The target is an outer membrane efflux protein from Paludibacterium denitrificans.

Target sequence: MTRAKAGSVVAEAEAVKEQREDARTLVQLDVQRAVSLEVDAAERLQVAQTALASANEYLTIQRDRYRNGLANQTEVLAAETRRADSQRNLYTARYDHALAVVRLKRATGEL

Starting binder sequence: SDSALLRAFFELYQRYTGATEAVRRVARISEDTPDDDEAFEAAIKIFDEIDKRSKKINKELEKLLDRFLEELDDDR

Folding the sequences together gives this model.
């Protein structure tokens, strides 16, 4: 009885250890995923900032061309739309990045 | 706290998401009308107002994100 009870306690301890190691692995994978998503969101934010700067320059050029008779109304409105879309993409990228940072904080145990 | 900051981002995002839809509708209407300088100038004014509002939205979002990142560093 004593030897059998000691063997059962050891078996229970080994099961708990395996369960803890499995949980640690799942947490590590969740953190790795959250880091990757945060890195991706930060890169997309940088791309959105560059795209808006490009759209602003393009619009300036098209307005100048229109003023000088070298572009039509459609070309100016297309440039205006591109700038507006770039501004929307920028705030979407900022929101997505903020969300990725929140999720990373949660994955690391809400440090 | 993190929750209040995230709710502020979500509310700001929702309030201004519709602005780009309005911009696209204005562009389509102006493009579909034959040479109409009055409609064109009205569209340009609307685009300029939307640009002004969008710059403000992006500036406020940037400030909120900066504050959030400061809170994250403090939690370490």
């Amino acid at each position: 009885m004593t030897r059998a009870k000691a063997g059962s306690v050891v078996a229970e301890a080994e099961a708990v250890k395996e369960q803890r190691e499995d949980a640690r692995t799942l947490v590590q994978l969740d953190v790795q995923r959250a880091v990757s998503l945060e890195v991706d969101a930060a890169e997309r934010l940088q791309v959105a900032q560059t795209a808006l700067a490009s759209a602003n320059e393009y619009l300036t050029i098209q307005r100048d061309r229109y003023r000088n008779g070298l572009a039509n109304q459609t070309e100016v409105l297309a440039a205006e739309t591109r700038r507006a879309d770039s501004q929307r993409n920028l705030y979407t990228a900022r929101y997505d990045h903020a969300l990725a940072v929140v999720r990373l904080k949660r994955a690391t145990g809400e440090l | 706290s993190d929750s209040a900051l995230l709710r502020a981002f979500f509310e700001l995002y929702q309030r201004y998401t519709g602005a780009t839809e309005a911009v696209r509708r204005v562009a389509r209407i102006s493009e579909d009308t034959p040479d109409d300088d009055e409609a064109f100038e009205a569209a340009i004014k609307i685009f300029d107002e939307i640009d002004k509002r969008s710059k403000k939205i992006n500036k406020e979002l940037e400030k909120l994100l900066d504050r959030f990142l400061e809170e994250l560093d403090d939690d370490r």

Every structure and every change in binding described here is predicted, and none has been measured.

There is reason to expect that Asp2Lys/Lys55Glu makes binding weaker. Binder position 2 has no steady contact with either charge, and position 55 only grazes the target's Gln87 before and after. The contacts don't explain the drop, and the starting design remains the running best.

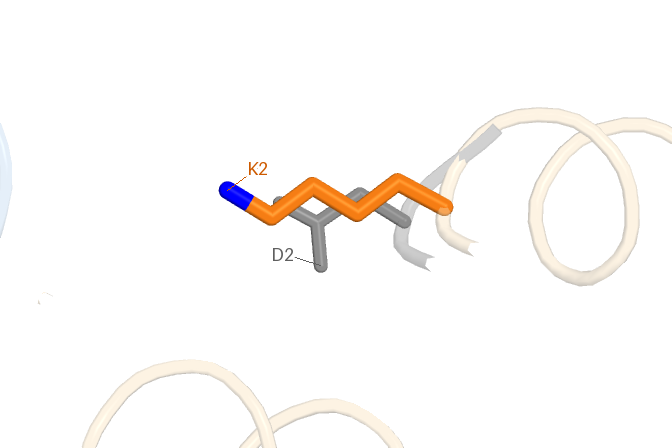
Asp2Lys, with the old binder laid onto the new pose, shows the old side chain in gray and the new in orange, with no target residue (blue in close-ups) near enough to draw. Throughout, dashed lines are the polar contacts of just the one model drawn; the description keeps to bonds found in a majority of the models.

Tyr13Val/Asp37Asn/Asn58Asp is predicted to disfavor binding. The smaller Val13 gives up the tyrosine's packing on the target's Tyr95, while Asp58 keeps the target's Tyr91 but loses its Leu90. Asn37 preserves a hydrogen bond to target Gln73. Thinner packing may be the cost, and all three edits are dropped.

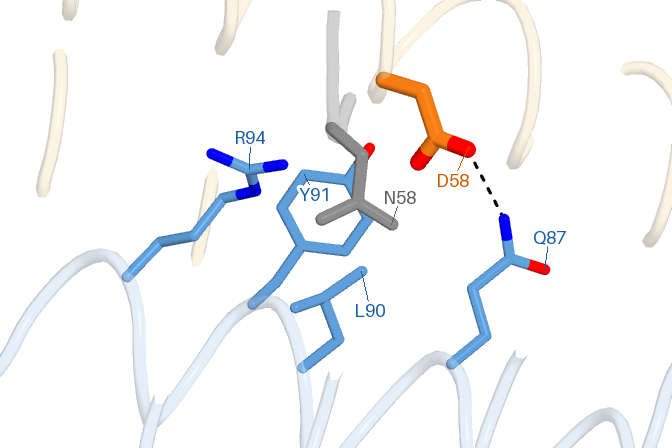
Asn58Asp is shown with target Gln87, Leu90, Tyr91 and Arg94.

Predicted binding after Asp48Lys/Asp75Glu: reduced. The binder's Asp48 forms salt bridges with target Arg63 and Arg83, and a lysine, sharing their positive charge, finds no steady partner. Glu75 gains a salt bridge to target Lys105, apparently too little to compensate.

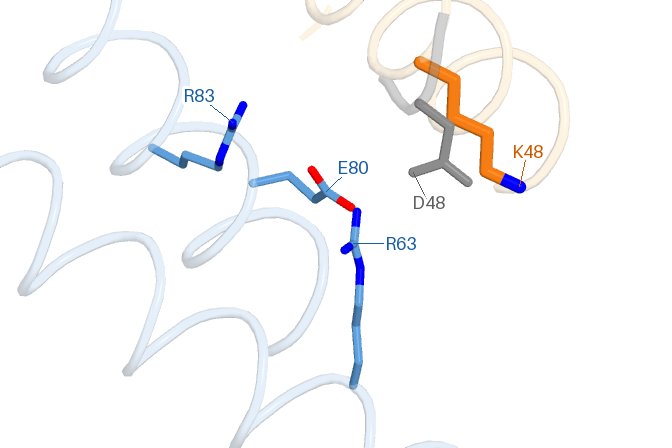
Asp48Lys is shown with target Arg63, Glu80 and Arg83.

We can expect Tyr13Val/Tyr16Leu/Arg24Lys to make binding stronger. The pose shifts, and Val13 and Leu16 both pack on the target's Tyr91, replacing a contact with its Tyr95 and a backbone hydrogen bond. Lys24 gains a salt bridge to target Asp85, despite lying near target Arg88, and the binder's Leu6 settles onto target Ala98 and Leu99. Since Val13 also appeared in a losing design, its company may matter. This becomes the running best.

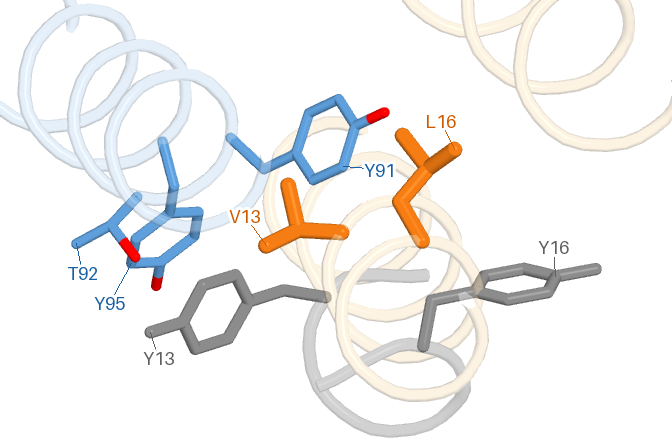
Tyr13Val and Tyr16Leu are shown with target Tyr91, Thr92 and Tyr95.

Leu16Asn/Glu31Ile, on the binder's first helix, is predicted to disfavor binding strongly. Asn16 still touches the target's Tyr91, and position 31 stays on its Leu77, but the binder's Thr17 and Thr20 lose packing. A polar amide is probably a poor substitute for leucine against an aromatic ring.

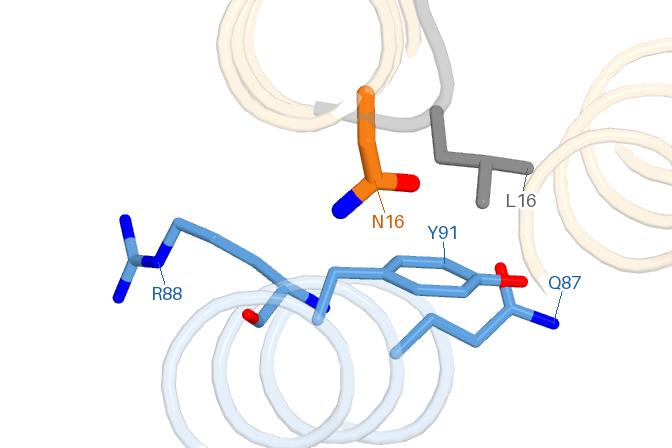
Leu16Asn is shown with target Gln87, Arg88 and Tyr91.

Computed binding after Leu16Asn/Glu62Gln: greatly reduced. This time the pose shifts and Asn16 loses the target's Tyr91 altogether. Gln62 turns a salt bridge with target Arg94 into a hydrogen bond. Two large drops sharing Leu16Asn suggest that the leucine matters, though neither tests it alone.

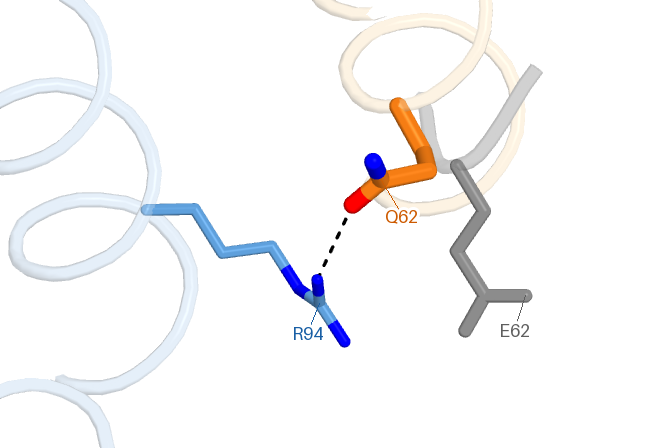
Glu62Gln is shown with target Arg94.

There is reason to expect that Val23Ala/Phe47Tyr/Asp48Phe makes binding far weaker. In the running best, Val23 packs on the target's Ala84, Phe47 rests on its Leu77 and Glu80, and Asp48 pairs with its Arg63. The edits shrink the first, add a hydroxyl to the second and remove the third's charge. The new complex cannot be placed reliably, so there are no new contacts to interpret.

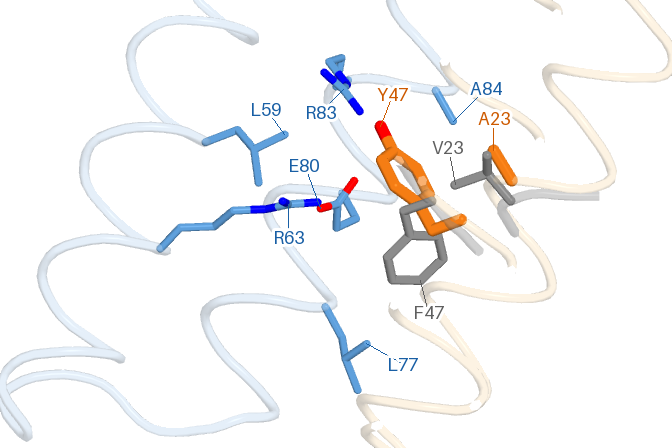
Phe47Tyr and Val23Ala, laid onto the earlier pose, are shown with target Leu59, Arg63, Leu77, Glu80, Arg83 and Ala84.

In the model, Leu6Glu/Pro34Thr/Glu41Leu strongly disfavors binding. Leu6 covers a nonpolar patch of target Ala98, Leu99 and Val102, which glutamate abandons for a salt bridge with target Arg106. The pose shifts, and the binder's Phe10 and Val13 lose packing too. Positions 34 and 41 had little contact to lose, so the uncovered patch is the likeliest cause.

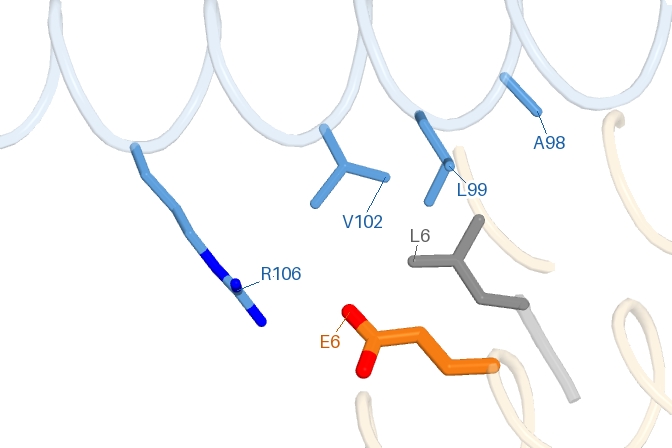
Leu6Glu is shown with target Ala98, Leu99, Val102 and Arg106.

Predicted binding after Asp37Asn/Leu69Tyr: improved. Asn37 holds the same hydrogen bond to target Gln73 as aspartate did. On the second helix, Leu69 had no steady contact in the running best, whereas the longer tyrosine packs on target Val101 and hydrogen-bonds to target His97. That reach plausibly explains the gain, and both edits join the running best.

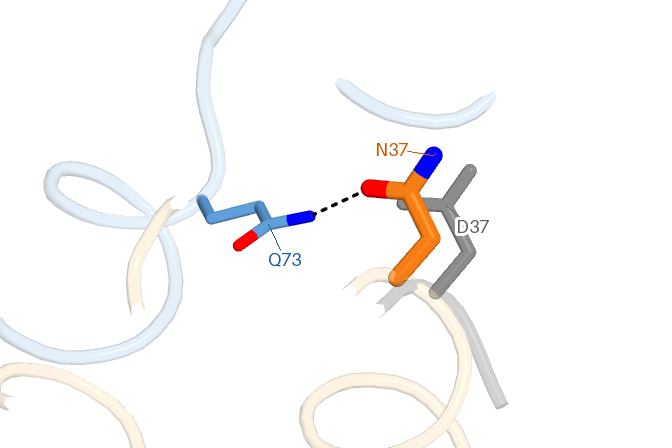
Asp37Asn is shown with target Gln73.

Leu6Ile/Arg76Met can be expected to make binding weaker. Ile6 keeps the target's Val102 but loses its Ala98 and Leu99, while the binder's last residue stays out of contact. Isoleucine branches closer to the backbone than leucine, so shape may count here as well as greasiness.

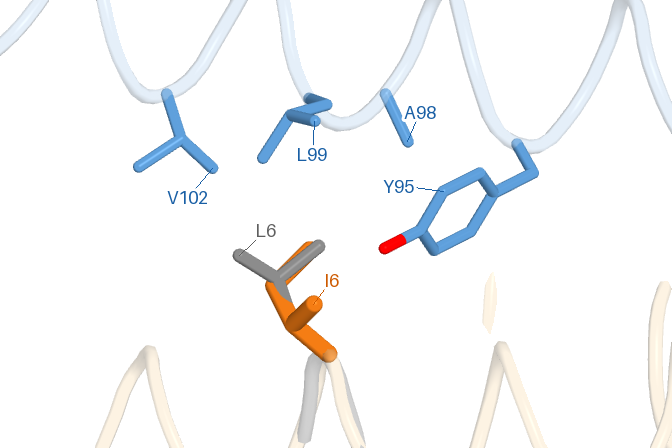
Leu6Ile is shown with target Tyr95, Ala98, Leu99 and Val102.

Asp2Lys/Leu6Ile/Thr20Ser is predicted to disfavor binding heavily. Thr20 nestles among target Ala84, Gln87, Arg88 and Tyr91, and serine, a methyl group smaller, holds none of them. The pose shifts, Lys2 and Ile6 have no steady contact either, and much of the first helix's packing disappears. The edits' shares can't be separated.

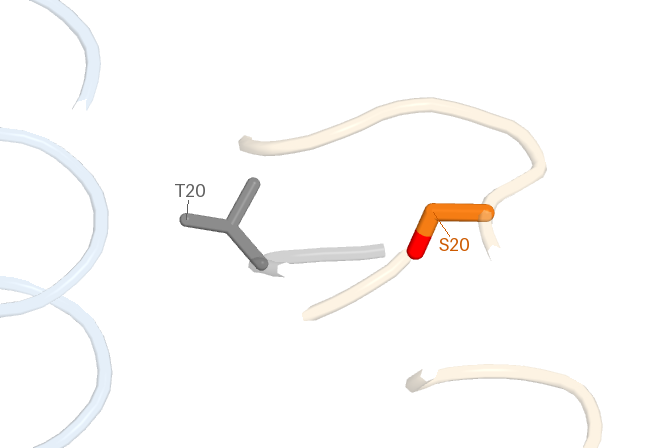
Thr20Ser is shown with the old binder laid onto the new pose and no target residue near enough to draw.

Modelled binding after Thr17Leu/Glu31Met/Phe68Tyr: improved. Leu17 keeps the target's Arg88 and adds its Tyr91, while Met31 extends from its Leu77 to its Ala78. Tyr68 stays on target Val102 but loses Ala98, and the binder's Asn58 gains a hydrogen bond to target Tyr91. Broader nonpolar coverage by the first helix probably helps, and the trio enters the running best.

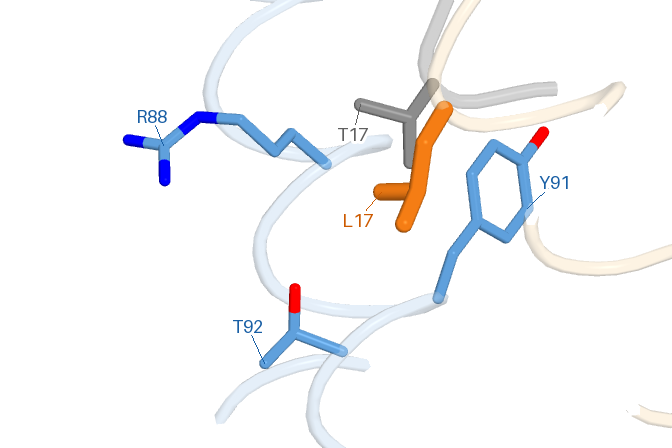
Thr17Leu is shown with target Arg88, Tyr91 and Thr92.

There is reason to expect that Lys24Arg/Asp51Phe/Asn58Arg makes binding neither stronger nor weaker. Arg24 keeps the salt bridge to target Asp85. Phe51 trades a salt bridge with target Arg83 for packing on it and on target Asn56 and Gln87, while Arg58 loses the hydrogen bond to target Tyr91. Gains and losses may cancel, and the running best stands.

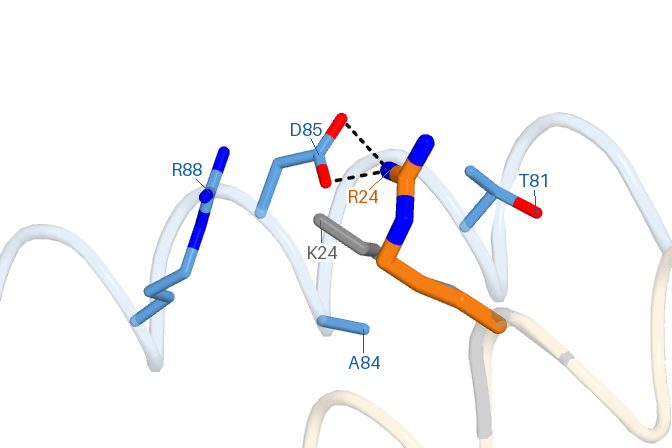
Lys24Arg is shown with target Thr81, Ala84, Asp85 and Arg88.

Ser30Ala/Asp73Arg has a neutral predicted influence on binding. Alanine packs on the target's Leu77 as serine did, so the hydroxyl seems dispensable, and binder position 73 has no steady contact with either charge. Neither edit is kept.

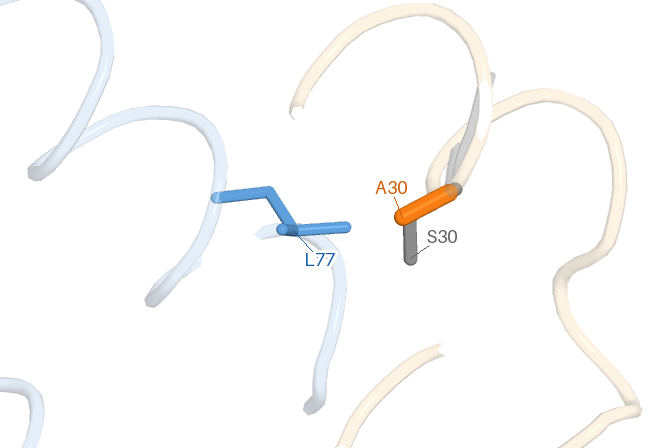
Ser30Ala is shown with target Leu77.

Computed binding after Ala19Leu/Phe47Ile: about the same. Binder position 19 stays off the target, and Ile47 keeps target Glu80 while letting go of Leu77. An aromatic ring does not seem essential there, but the running best stays as it is.

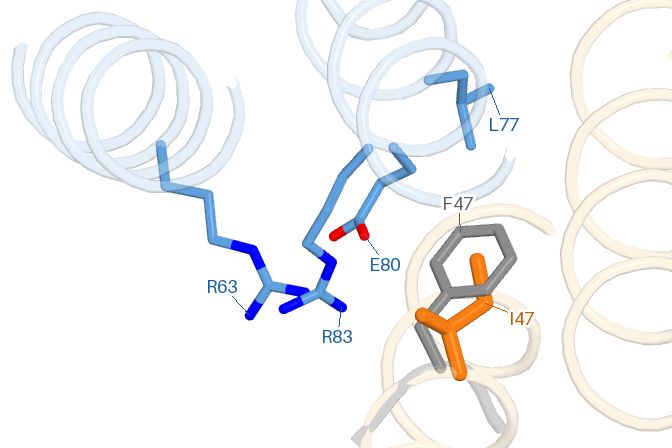
Phe47Ile is shown with target Arg63, Leu77, Glu80 and Arg83.

We can expect Thr20Leu/Tyr68Lys to make binding much weaker. Leu20 touches the same target residues as threonine, yet the binder's Leu17, Lys24 and Met31 each lose some packing, as if the extra bulk props the helix away. Lys68 only brushes target Val102, where tyrosine packed against it. Either edit could be responsible.

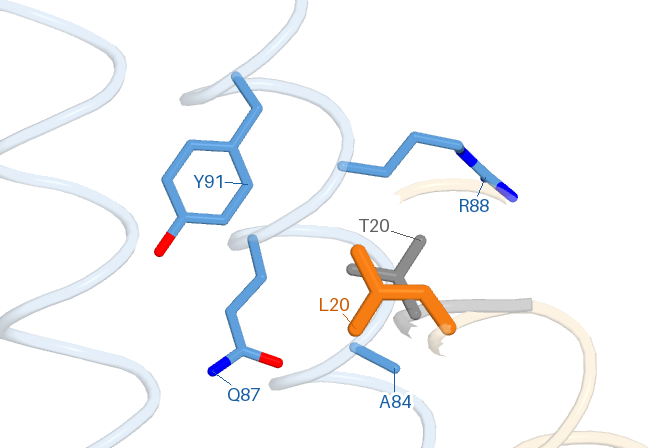
Thr20Leu is shown with target Ala84, Gln87, Arg88 and Tyr91.

Phe10Gly/Ser30Ala/Asp73Arg is predicted to have a neutral influence on binding. The last two edits were already neutral together, which makes this a fair test of Phe10Gly. Glycine gives up nearly all the packing on target Tyr95 and Ala98, and the contacts don't explain why that costs so little. The edits are not kept.

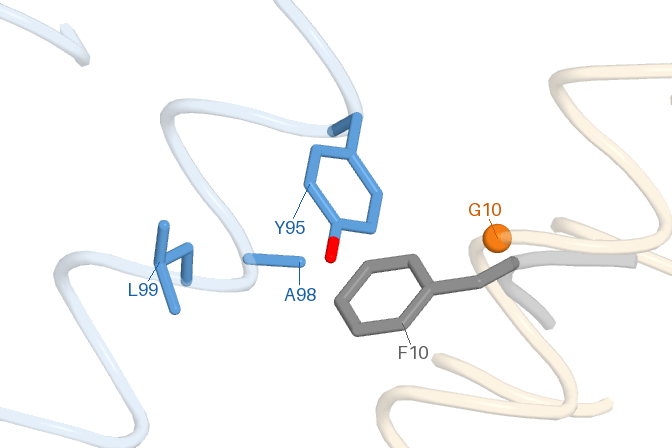
Phe10Gly is shown with target Tyr95, Ala98 and Leu99.

The best design overall carries Tyr13Val/Tyr16Leu/Thr17Leu/Arg24Lys/Glu31Met/Asp37Asn/Phe68Tyr/Leu69Tyr. It is predicted to bind far better than the start, with a confidently modelled interface.

Final binder sequence: SDSALLRAFFELVQRLLGATEAVKRVARISMDTPDDNEAFEAAIKIFDEIDKRSKKINKELEKLLDRYYEELDDDR

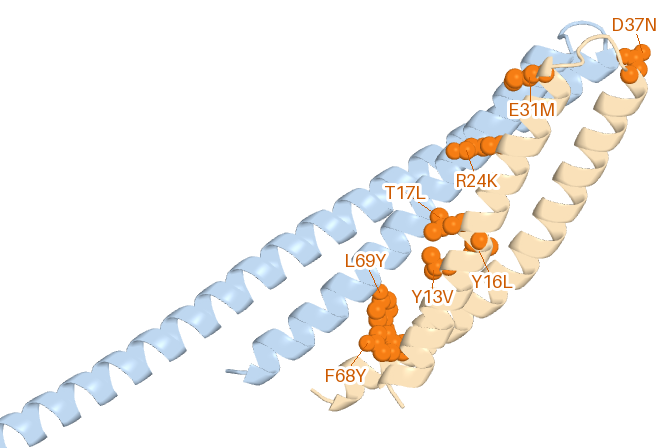
The final complex shows the target in pale blue and the binder in pale orange, with side chains that differ from the start as orange spheres.

The predictions favor a binder that lays two helices along this target's helical surface. On the first, they favor nonpolar side chains at 13, 16 and 17 around the target's Tyr91, threonine at 20, leucine at 6 toward the target's Val102, and methionine at 31 over its Leu77 and Ala78. On the second, the best design keeps Phe40 against the target's Tyr66, Gln73, Val76 and Leu77, and places tyrosines at 68 and 69 to reach its Val102, Val101 and His97.

Complementary charges accompany that packing: a positive side chain at binder position 24 for the target's Asp85, and acids at 48 and 62 for its Arg63 and Arg94. Binder positions 10, 30, 51 and 73 look more forgiving.

Most edits were tested in groups, so the warnings are tentative. The predictions argue against asparagine at binder position 16, glutamate or isoleucine at 6, a smaller or bulkier residue at 20, lysine at 68, and removing the acid at 48.